Student: The target is an MBL fold metallo-hydrolase from Leptospirillum: MAVEVLHEEKDHTFFWLGKDESGLEEGVQANQYLIVDGGQGLLIDPGGFGVFSRVLVNLSHHIDPQSIRDIFLCHQDPDVGGSLASWFEMTPACVHVSELWIRFLLHYGVNDVHRFRGIPDGGGSLTFPSGRKVDFIPAHFLHSPGNFHLFDHSSGILFTGDIGAAVYPKGQTPTFVTNFEEHVRYMEGFHGRYIPTNQVIQAWLARVRKLPVRMIVPQHGSIFREESVGKFFEWIGGIRCGLETMNL

The starting design is a 68-residue minibinder: MRELIARFFRDGDKFGFVIAQLAQFLADNPDLSRADRRILARLARAFARNHGKTDNPDHQEFLRAIAQ

Folding the sequences together gives this model.
């Protein structure tokens, strides 16, 4: 089971929890991430039913599941939160998600509304006991109407959910983008179809360009670092998408 | 084993469902490292402690399978 340390400093580590090489052939590949700060865990987009056991085993090398106090969901889709019932059984965590989705997420068989923390449309934050902080950055309509990204101020890492997603033709998923210009072709289909207009991308860019982003980590595909971060922002700012390409 | 997973889900036995998922994961991955197997064994011991003693033989079977 592959796990990657994306950032490490005293009492603050950002993990990529990897993927199962023998994973679901018919489903979309997904990435999960974990922040451990002062022995307290924040699990980011824990995934659907089929990945629960792998994610639990992978994170348990680094933290007791009982120390996972928070779960972040970027939006409502089953490949983000489909395993919540199992995580509620295994952790004491509270779930941070757009307030739009709480009543729908209860349909996963999670009855304890008190374990949810609704993020209002304007965003929010989580401060660890250490004083270190993550921000919930509005990313509405990228692609979900109630959608947030997560910025970890300590690491400079921006978790972008479905934004930056790549679909690879060979079933190989490199961890890091190594040639951005070649990588574009694996992203065009998703971003062109799932984002409703370039206007929502521009609103998001106005917010994230104010942040000292060192690394972009998507829910699907490969991680952007170094020059690929700036190239990604430039690329996504220029695409035609959604209603701009559809004959409705 | 998949039949037991479906039964736990149908009956609302959330603990049974989770431990059956972990046992199935172990069965589906015979090449797990010793480190991964030790994590599963540690999880099985923690589950037994946190959920108390159980008389359900299916729970105990899966806990033993996870712990090896």
């Amino acid at each position: 089971m592959a796990v990657e340390v994306l950032h490490e400093e005293k009492d603050h580590t950002f993990f990529w929890l990897g993927k199962d090489e023998s994973g679901l052939e018919e489903g979309v590949q997904a990435n999960q991430y974990l922040i451990v700060d002062g022995g307290q865990g924040l699990l980011i987009d824990p995934g659907g039913f089929g990945v629960f056991s792998r994610v639990l085993v992978n994170l348990s090398h680094h933290i007791d599941p009982q120390s996972i106090r928070d779960i972040f969901l970027c939006h409502q889709d089953p490949d983000v939160g489909g395993s919540l019932a199992s995580w509620f059984e295994m952790t004491p965590a509270c779930v941070h998600v757009s307030e739009l989705w709480i009543r729908f997420l209860l349909h996963y068989g999670v009855n304890d509304v008190h374990r949810f923390r609704g993020i209002p449309d304007g965003g929010g934050s989580l401060t660890f006991p250490s004083g270190r902080k993550v921000d919930f950055i509005p990313a509405h309509f990228l692609h979900s109407p109630g959608n947030f990204h997560l910025f970890d101020h300590s690491s400079g890492i921006l978790f972008t959910g479905d934004i930056g997603a790549a679909v690879y033709p060979k079933g190989q998923t490199p961890t890091f983008v190594t040639n951005f210009e070649e990588h574009v072709r694996y992203m065009e289909g998703f971003h062109g179809r799932y984002i409703p207009t370039n206007q929502v991308i521009q609103a998001w860019l106005a917010r994230v360009r104010k942040l000292p982003v060192r690394m972009i980590v998507p829910q699907h595909g490969s991680i952007f670092r170094e020059e690929s971060v700036g190239k990604f922002f430039e690329w996504i700012g220029g695409i035609r998408c959604g209603l701009e390409t559809m004959n409705l | 084993m998949r039949e037991l997973i479906a039964r736990f889900f149908r009956d609302g036995d959330k603990f049974g469902f989770v431990i059956a998922q972990l046992a199935q994961f172990l069965a589906d991955n015979p090449d797990l490292s010793r480190a991964d197997r030790r994590i599963l064994a540690r999880l099985a011991r923690a589950f037994a402690r946190n959920h108390g003693k159980t008389d359900n033989p299916d729970h105990q079977e899966f806990l033993r399978a996870i712990a090896q």

How does it sit?

Tutor: Its second and third helices lie against a mostly helical surface. From helix 2, Phe17, Val18 and Leu22 cover a hydrophobic patch formed by target Phe49, Phe52, Leu56 and Met90. From helix 3, Asp36 and Ile39 meet target Val57 and His61, while Leu43 and Phe47 join the patch. All structures and binding effects here are computed and would need checking by experiment.

Student: What happens with histidine in place of Leu22 and valine in place of Leu43?

Tutor: Predicted binding is essentially unchanged, so the start remains the running best. His22 trades target Leu56 for Phe52 and hydrogen-bonds to Ser53, while the shorter Val43 loses target Pro65. Gains and losses may cancel.

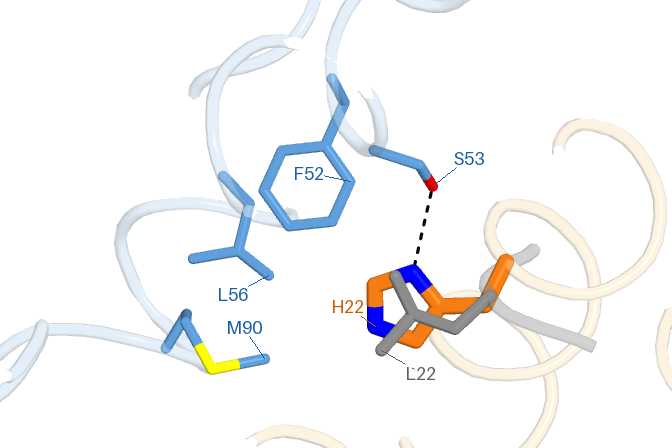
Histidine (orange) in place of Leu22 (gray), with target Phe52, Ser53, Leu56 and Met90 in blue. The close-ups each come from a single predicted structure, whose polar contacts are dashed; a bond that most other predictions lack is treated as absent in the text.

Student: And histidine in place of Val18, with glutamine in place of Ala35?

Tutor: That is a poorer predicted binder, with no reliable placement. Val18 nestles among target Phe52, Ser86, Glu89 and Met90, where a larger, polar ring may fit badly. Ala35 only grazes target His61, but either mutation could contribute.

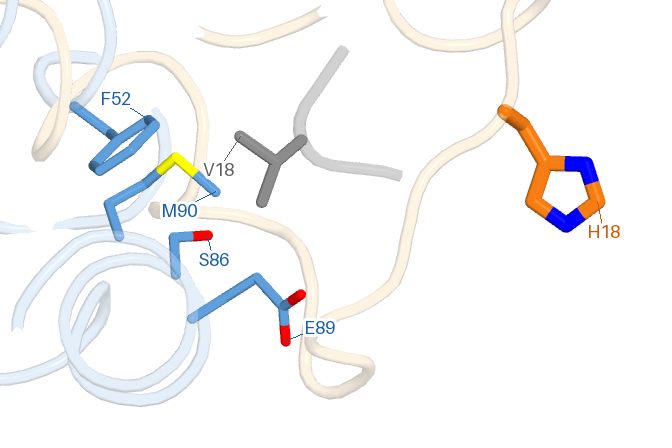
Histidine in place of Val18, overlaid on the earlier pose, with target Phe52, Ser86, Glu89 and Met90.

Student: What about tyrosine in place of Leu22 and tryptophan in place of Asn29?

Tutor: Predicted binding is greatly reduced, and the pose is uncertain. Leu22 rests on target Ser53 and Leu56, and Asn29, in a loop, brushes target Ser22. Burying tyrosine's hydroxyl could be costly, as could accommodating tryptophan.

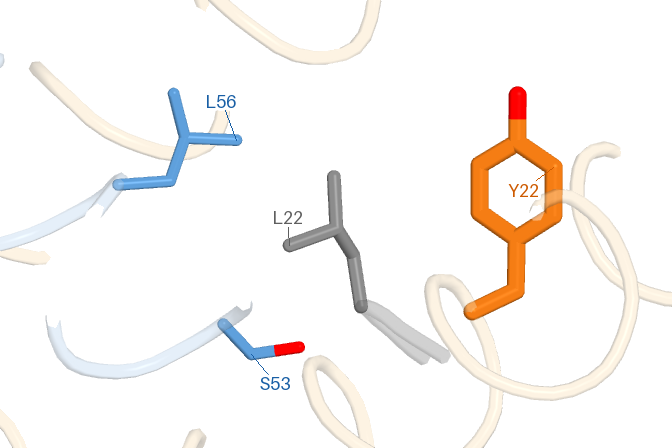
Tyrosine in place of Leu22, overlaid on the earlier pose, with target Ser53 and Leu56.

Student: Asparagine in place of Phe17, with valine in place of Leu32?

Tutor: This variant is expected to be a much weaker binder and cannot be placed confidently. A small amide probably cannot replace Phe17's packing against target Phe49, though the loop mutation, near target Met1, may also matter.

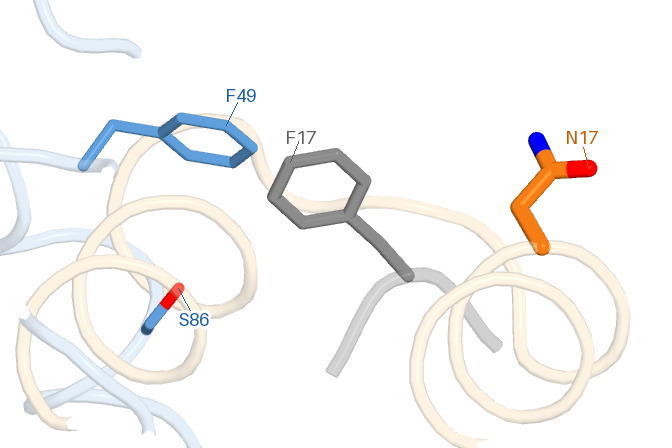
Asparagine in place of Phe17, overlaid on the earlier pose, with target Phe49 and Ser86.

Student: How does tryptophan in place of Ile39 fare?

Tutor: It is far inferior by the score. Ile39 fits against Val57, Ser60 and His61 on a target helix. The indole is probably too bulky there, although there is no dependable pose to show it.

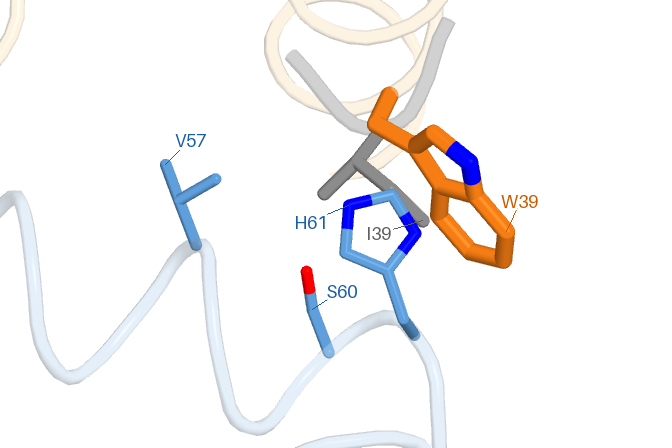
Tryptophan in place of Ile39, with target Val57, Ser60 and His61.

Student: And tyrosine in place of Gln21, with histidine in place of Phe25?

Tutor: That is a much poorer predicted binder, again without a trustworthy pose. Gln21 lies against target Phe49 and hydrogen-bonds to Ser86, while Phe25 covers target Met1, Ser53 and Arg54. Together, the mutations plausibly disturb both hydrogen bonding and packing.

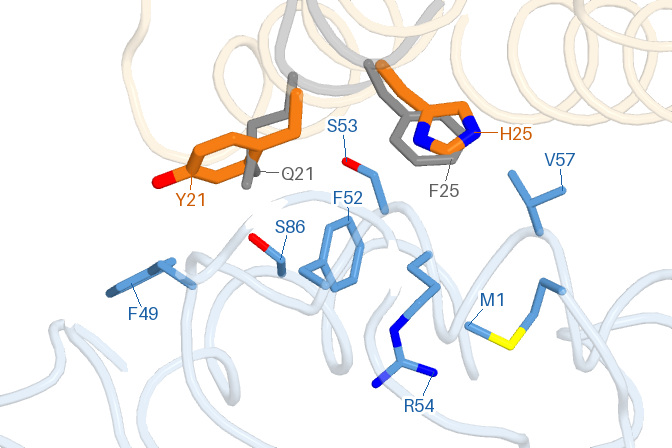
Tyrosine in place of Gln21 and histidine in place of Phe25, with target residues including Phe49, Ser53, Arg54 and Ser86.

Student: What about leucine in place of Phe47?

Tutor: Predicted binding is greatly improved, making this the running best. Both side chains touch target Met90. With leucine, target Glu89 gains a salt bridge to binder Lys14 and a hydrogen bond to binder His51, while some contacts elsewhere lapse, including Leu22's with target Leu56. The smaller side chain may let the helices settle more comfortably.

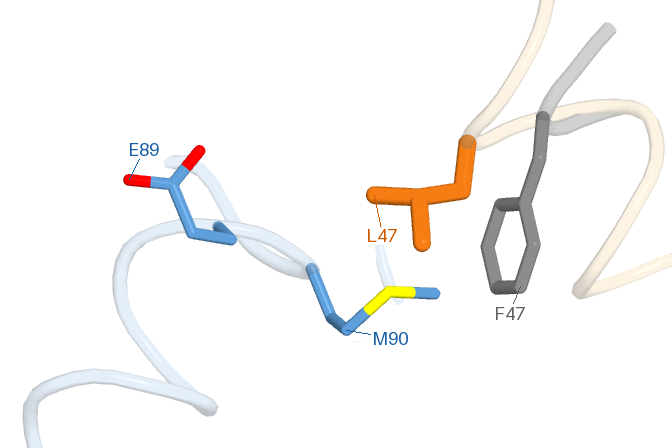
Leucine in place of Phe47, with target Glu89 and Met90.

Student: Methionine in place of Phe17, with phenylalanine in place of Leu22?

Tutor: This is a better predicted binder, and both mutations carry forward. Position 17 shifts from target Phe49 to Ala85 and Ser86. Where Leu22 meets only target Ser53, Phe22 reaches target Phe52, Leu56 and Met90. A nonpolar ring seems suited to that patch, but neither mutation is tested alone.

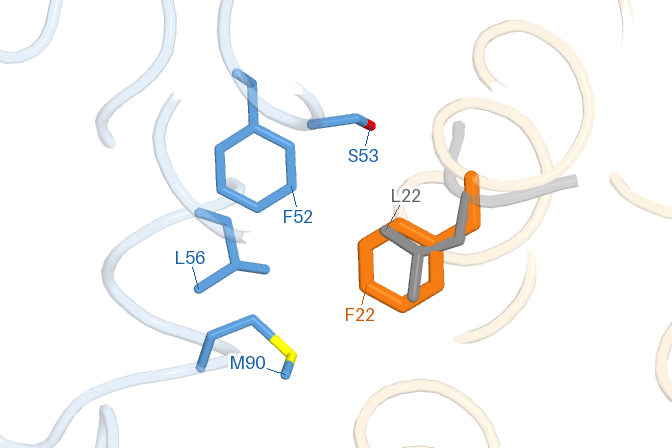
Phenylalanine in place of Leu22, with target Phe52, Ser53, Leu56 and Met90.

Student: And valine in place of Ile39, with phenylalanine in place of Leu43?

Tutor: Predicted binding is reduced. Val39 loses target Val57 and scarcely reaches Ser60 and His61. Phe43 trades target Val57 for Ser60, and binder Val18 and Phe22 lose target Met90. The pair may loosen the central packing.

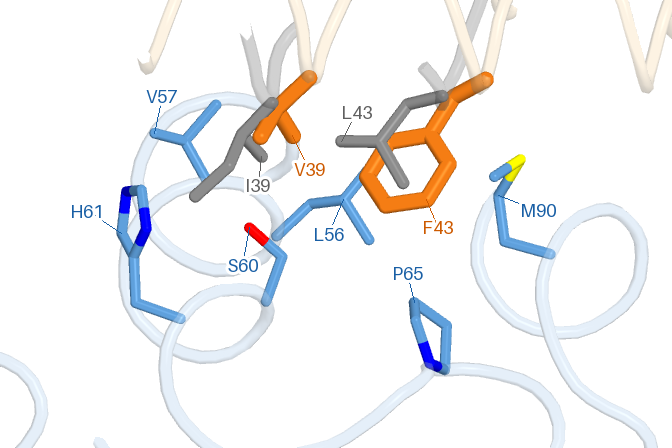
Valine in place of Ile39 and phenylalanine in place of Leu43, with target residues including Val57, Ser60 and Met90.

Student: How about tyrosine in place of Phe9 and serine in place of Asp13?

Tutor: The variant is superior by the score and becomes the running best. Neither original residue touches the target steadily, nor does Ser13, and Tyr9, on helix 1, merely skims target Phe49. The contacts don't explain this gain.

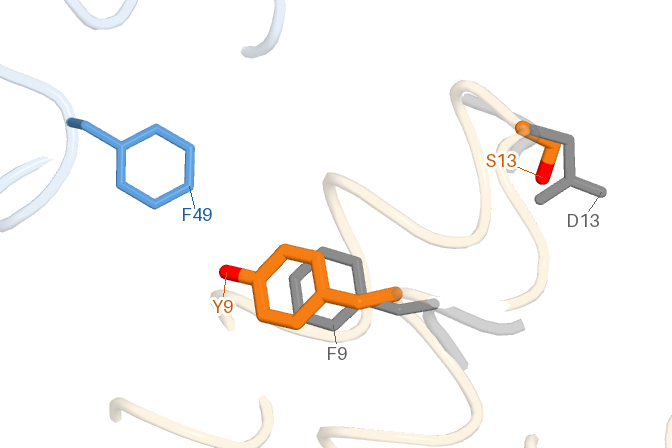
Tyrosine in place of Phe9 and serine in place of Asp13, with target Phe49.

Student: Glutamine in place of Asn29, with tyrosine in place of Asp36?

Tutor: It is expected to be a much weaker binder. Position 29 still just brushes target Ser22. Tyr36 reaches target Met1 and hydrogen-bonds to Asn58, but gives up aspartate's hydrogen bond to target His61, and binder Ile39 loses target Ser60. Those losses may outweigh the added contact.

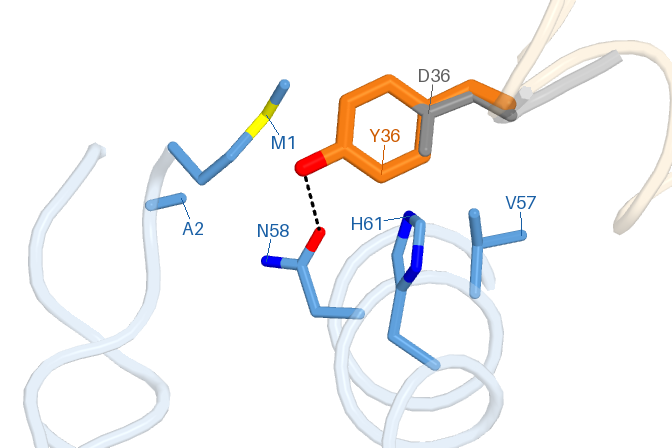
Tyrosine in place of Asp36, with target Met1, Ala2, Val57, Asn58 and His61.

Student: What does arginine in place of Lys14 do?

Tutor: Predicted binding is about unchanged, so lysine stays. Both long, positive side chains lie against target Glu89 and hydrogen-bond to the backbone of target Gly109, apparently doing the same job.

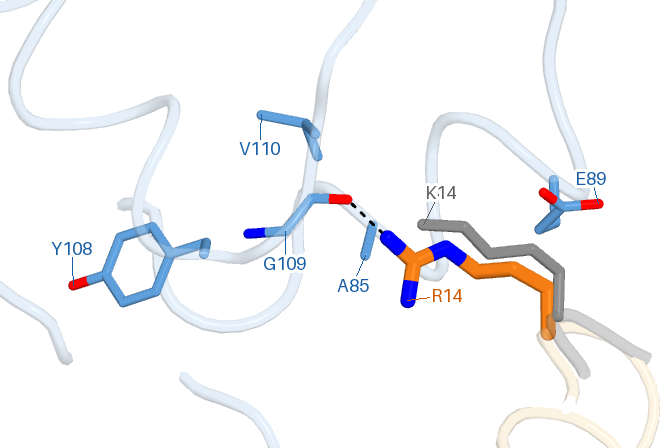
Arginine in place of Lys14, with target residues including Glu89 and Gly109.

Student: And glutamate in place of Asn29, with tyrosine in place of Ile39?

Tutor: That is a poorer predicted binder. Glu29 gains a hydrogen bond to target Ser22 and a salt bridge with target Arg54. However, Tyr39 loses target Val57, and binder Arg42 loses its hydrogen bond to the backbone of target Ser60. As with tryptophan, a large ring may fit poorly here.

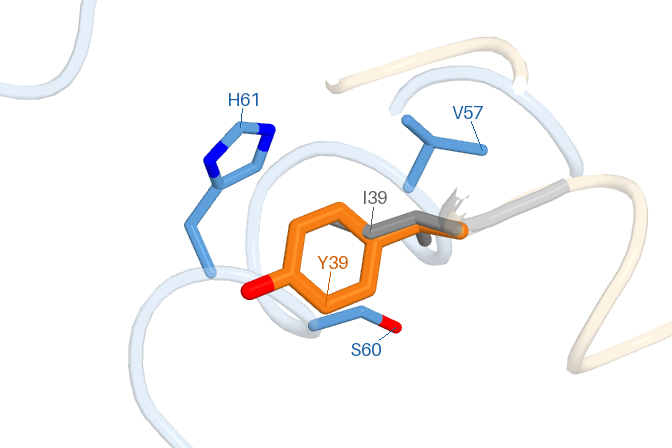
Tyrosine in place of Ile39, with target Val57, Ser60 and His61.

Student: Alanine in place of Ile19, with lysine in place of Asn50?

Tutor: This is expected to be a stronger binder and becomes the running best. Asn50 hardly reaches target Glu89, whereas the longer, positive Lys50 forms a salt bridge with it and hydrogen-bonds to the backbone of target Phe88 and Glu89. That is a plausible cause, though position 19, without steady target contact before or after, could act indirectly.

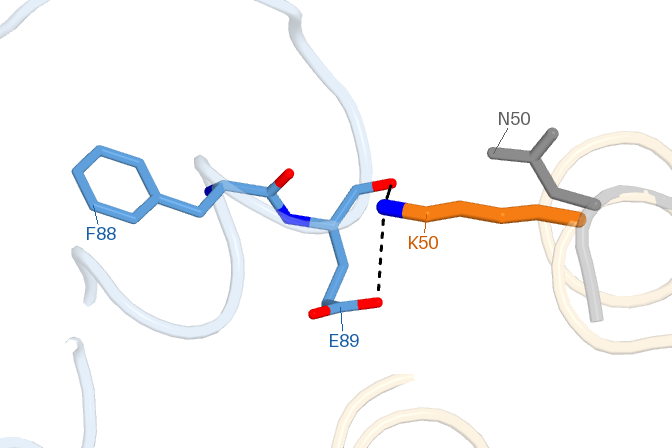
Lysine in place of Asn50, with target Phe88 and Glu89.

Student: What about tyrosine in place of Asp36 by itself?

Tutor: Predicted binding is reduced, so aspartate stays. Tyrosine keeps target Val57 and adds Met1, but again loses the hydrogen bond to target His61. This suggests that a small acidic partner suits that histidine better than a bulky ring does.

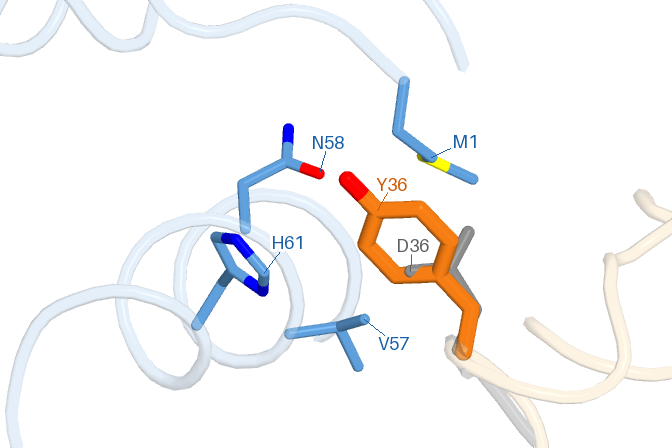
Tyrosine in place of Asp36, with target Met1, Val57, Asn58 and His61.

Student: Which design ranks highest overall?

Tutor: The one carrying Tyr9, Ser13, Met17, Ala19, Phe22, Leu47 and Lys50: MRELIARFYRDGSKFGMVAAQFAQFLADNPDLSRADRRILARLARALARKHGKTDNPDHQEFLRAIAQ

It is a far better predicted binder than the start, with a confidently modelled interface.

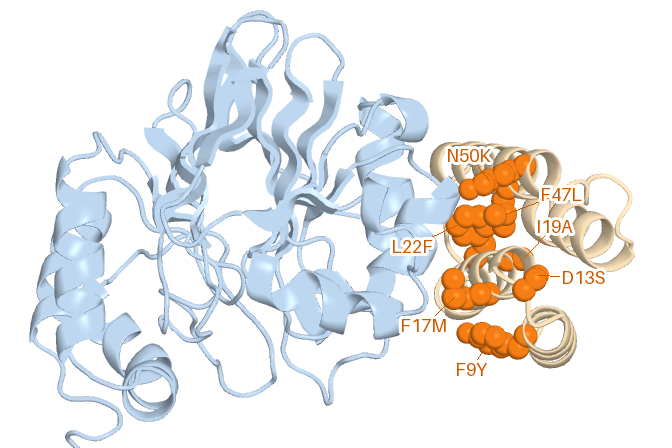
The final complex, with the target pale blue, the binder pale orange and side chains that differ from the start as orange spheres.

Student: So what does this target want from a binder?

Tutor: The predictions favor a closely fitted hydrophobic center. Binder Met17, Val18, Phe22, Leu43 and Leu47 cover target Phe49, Phe52, Leu56 and Met90, while binder Phe25 and Ile39 meet target Val57. The clearest single preference among the retained mutations is leucine over phenylalanine at 47.

Around that center, they favor matched polar partners: binder Gln21 for target Ser86, Asp36 for target His61, Arg42 for the backbone of target Ser60, and Lys50 and His51 for target Glu89, with lysine or arginine at 14.

They disfavor tryptophan at binder position 39 and tyrosine at 36. Less certainly, because those mutations come in pairs, they also argue against valine or tyrosine at 39, and against putting polar groups into the hydrophobic patch through asparagine at 17, histidine at 18 or tyrosine at 22.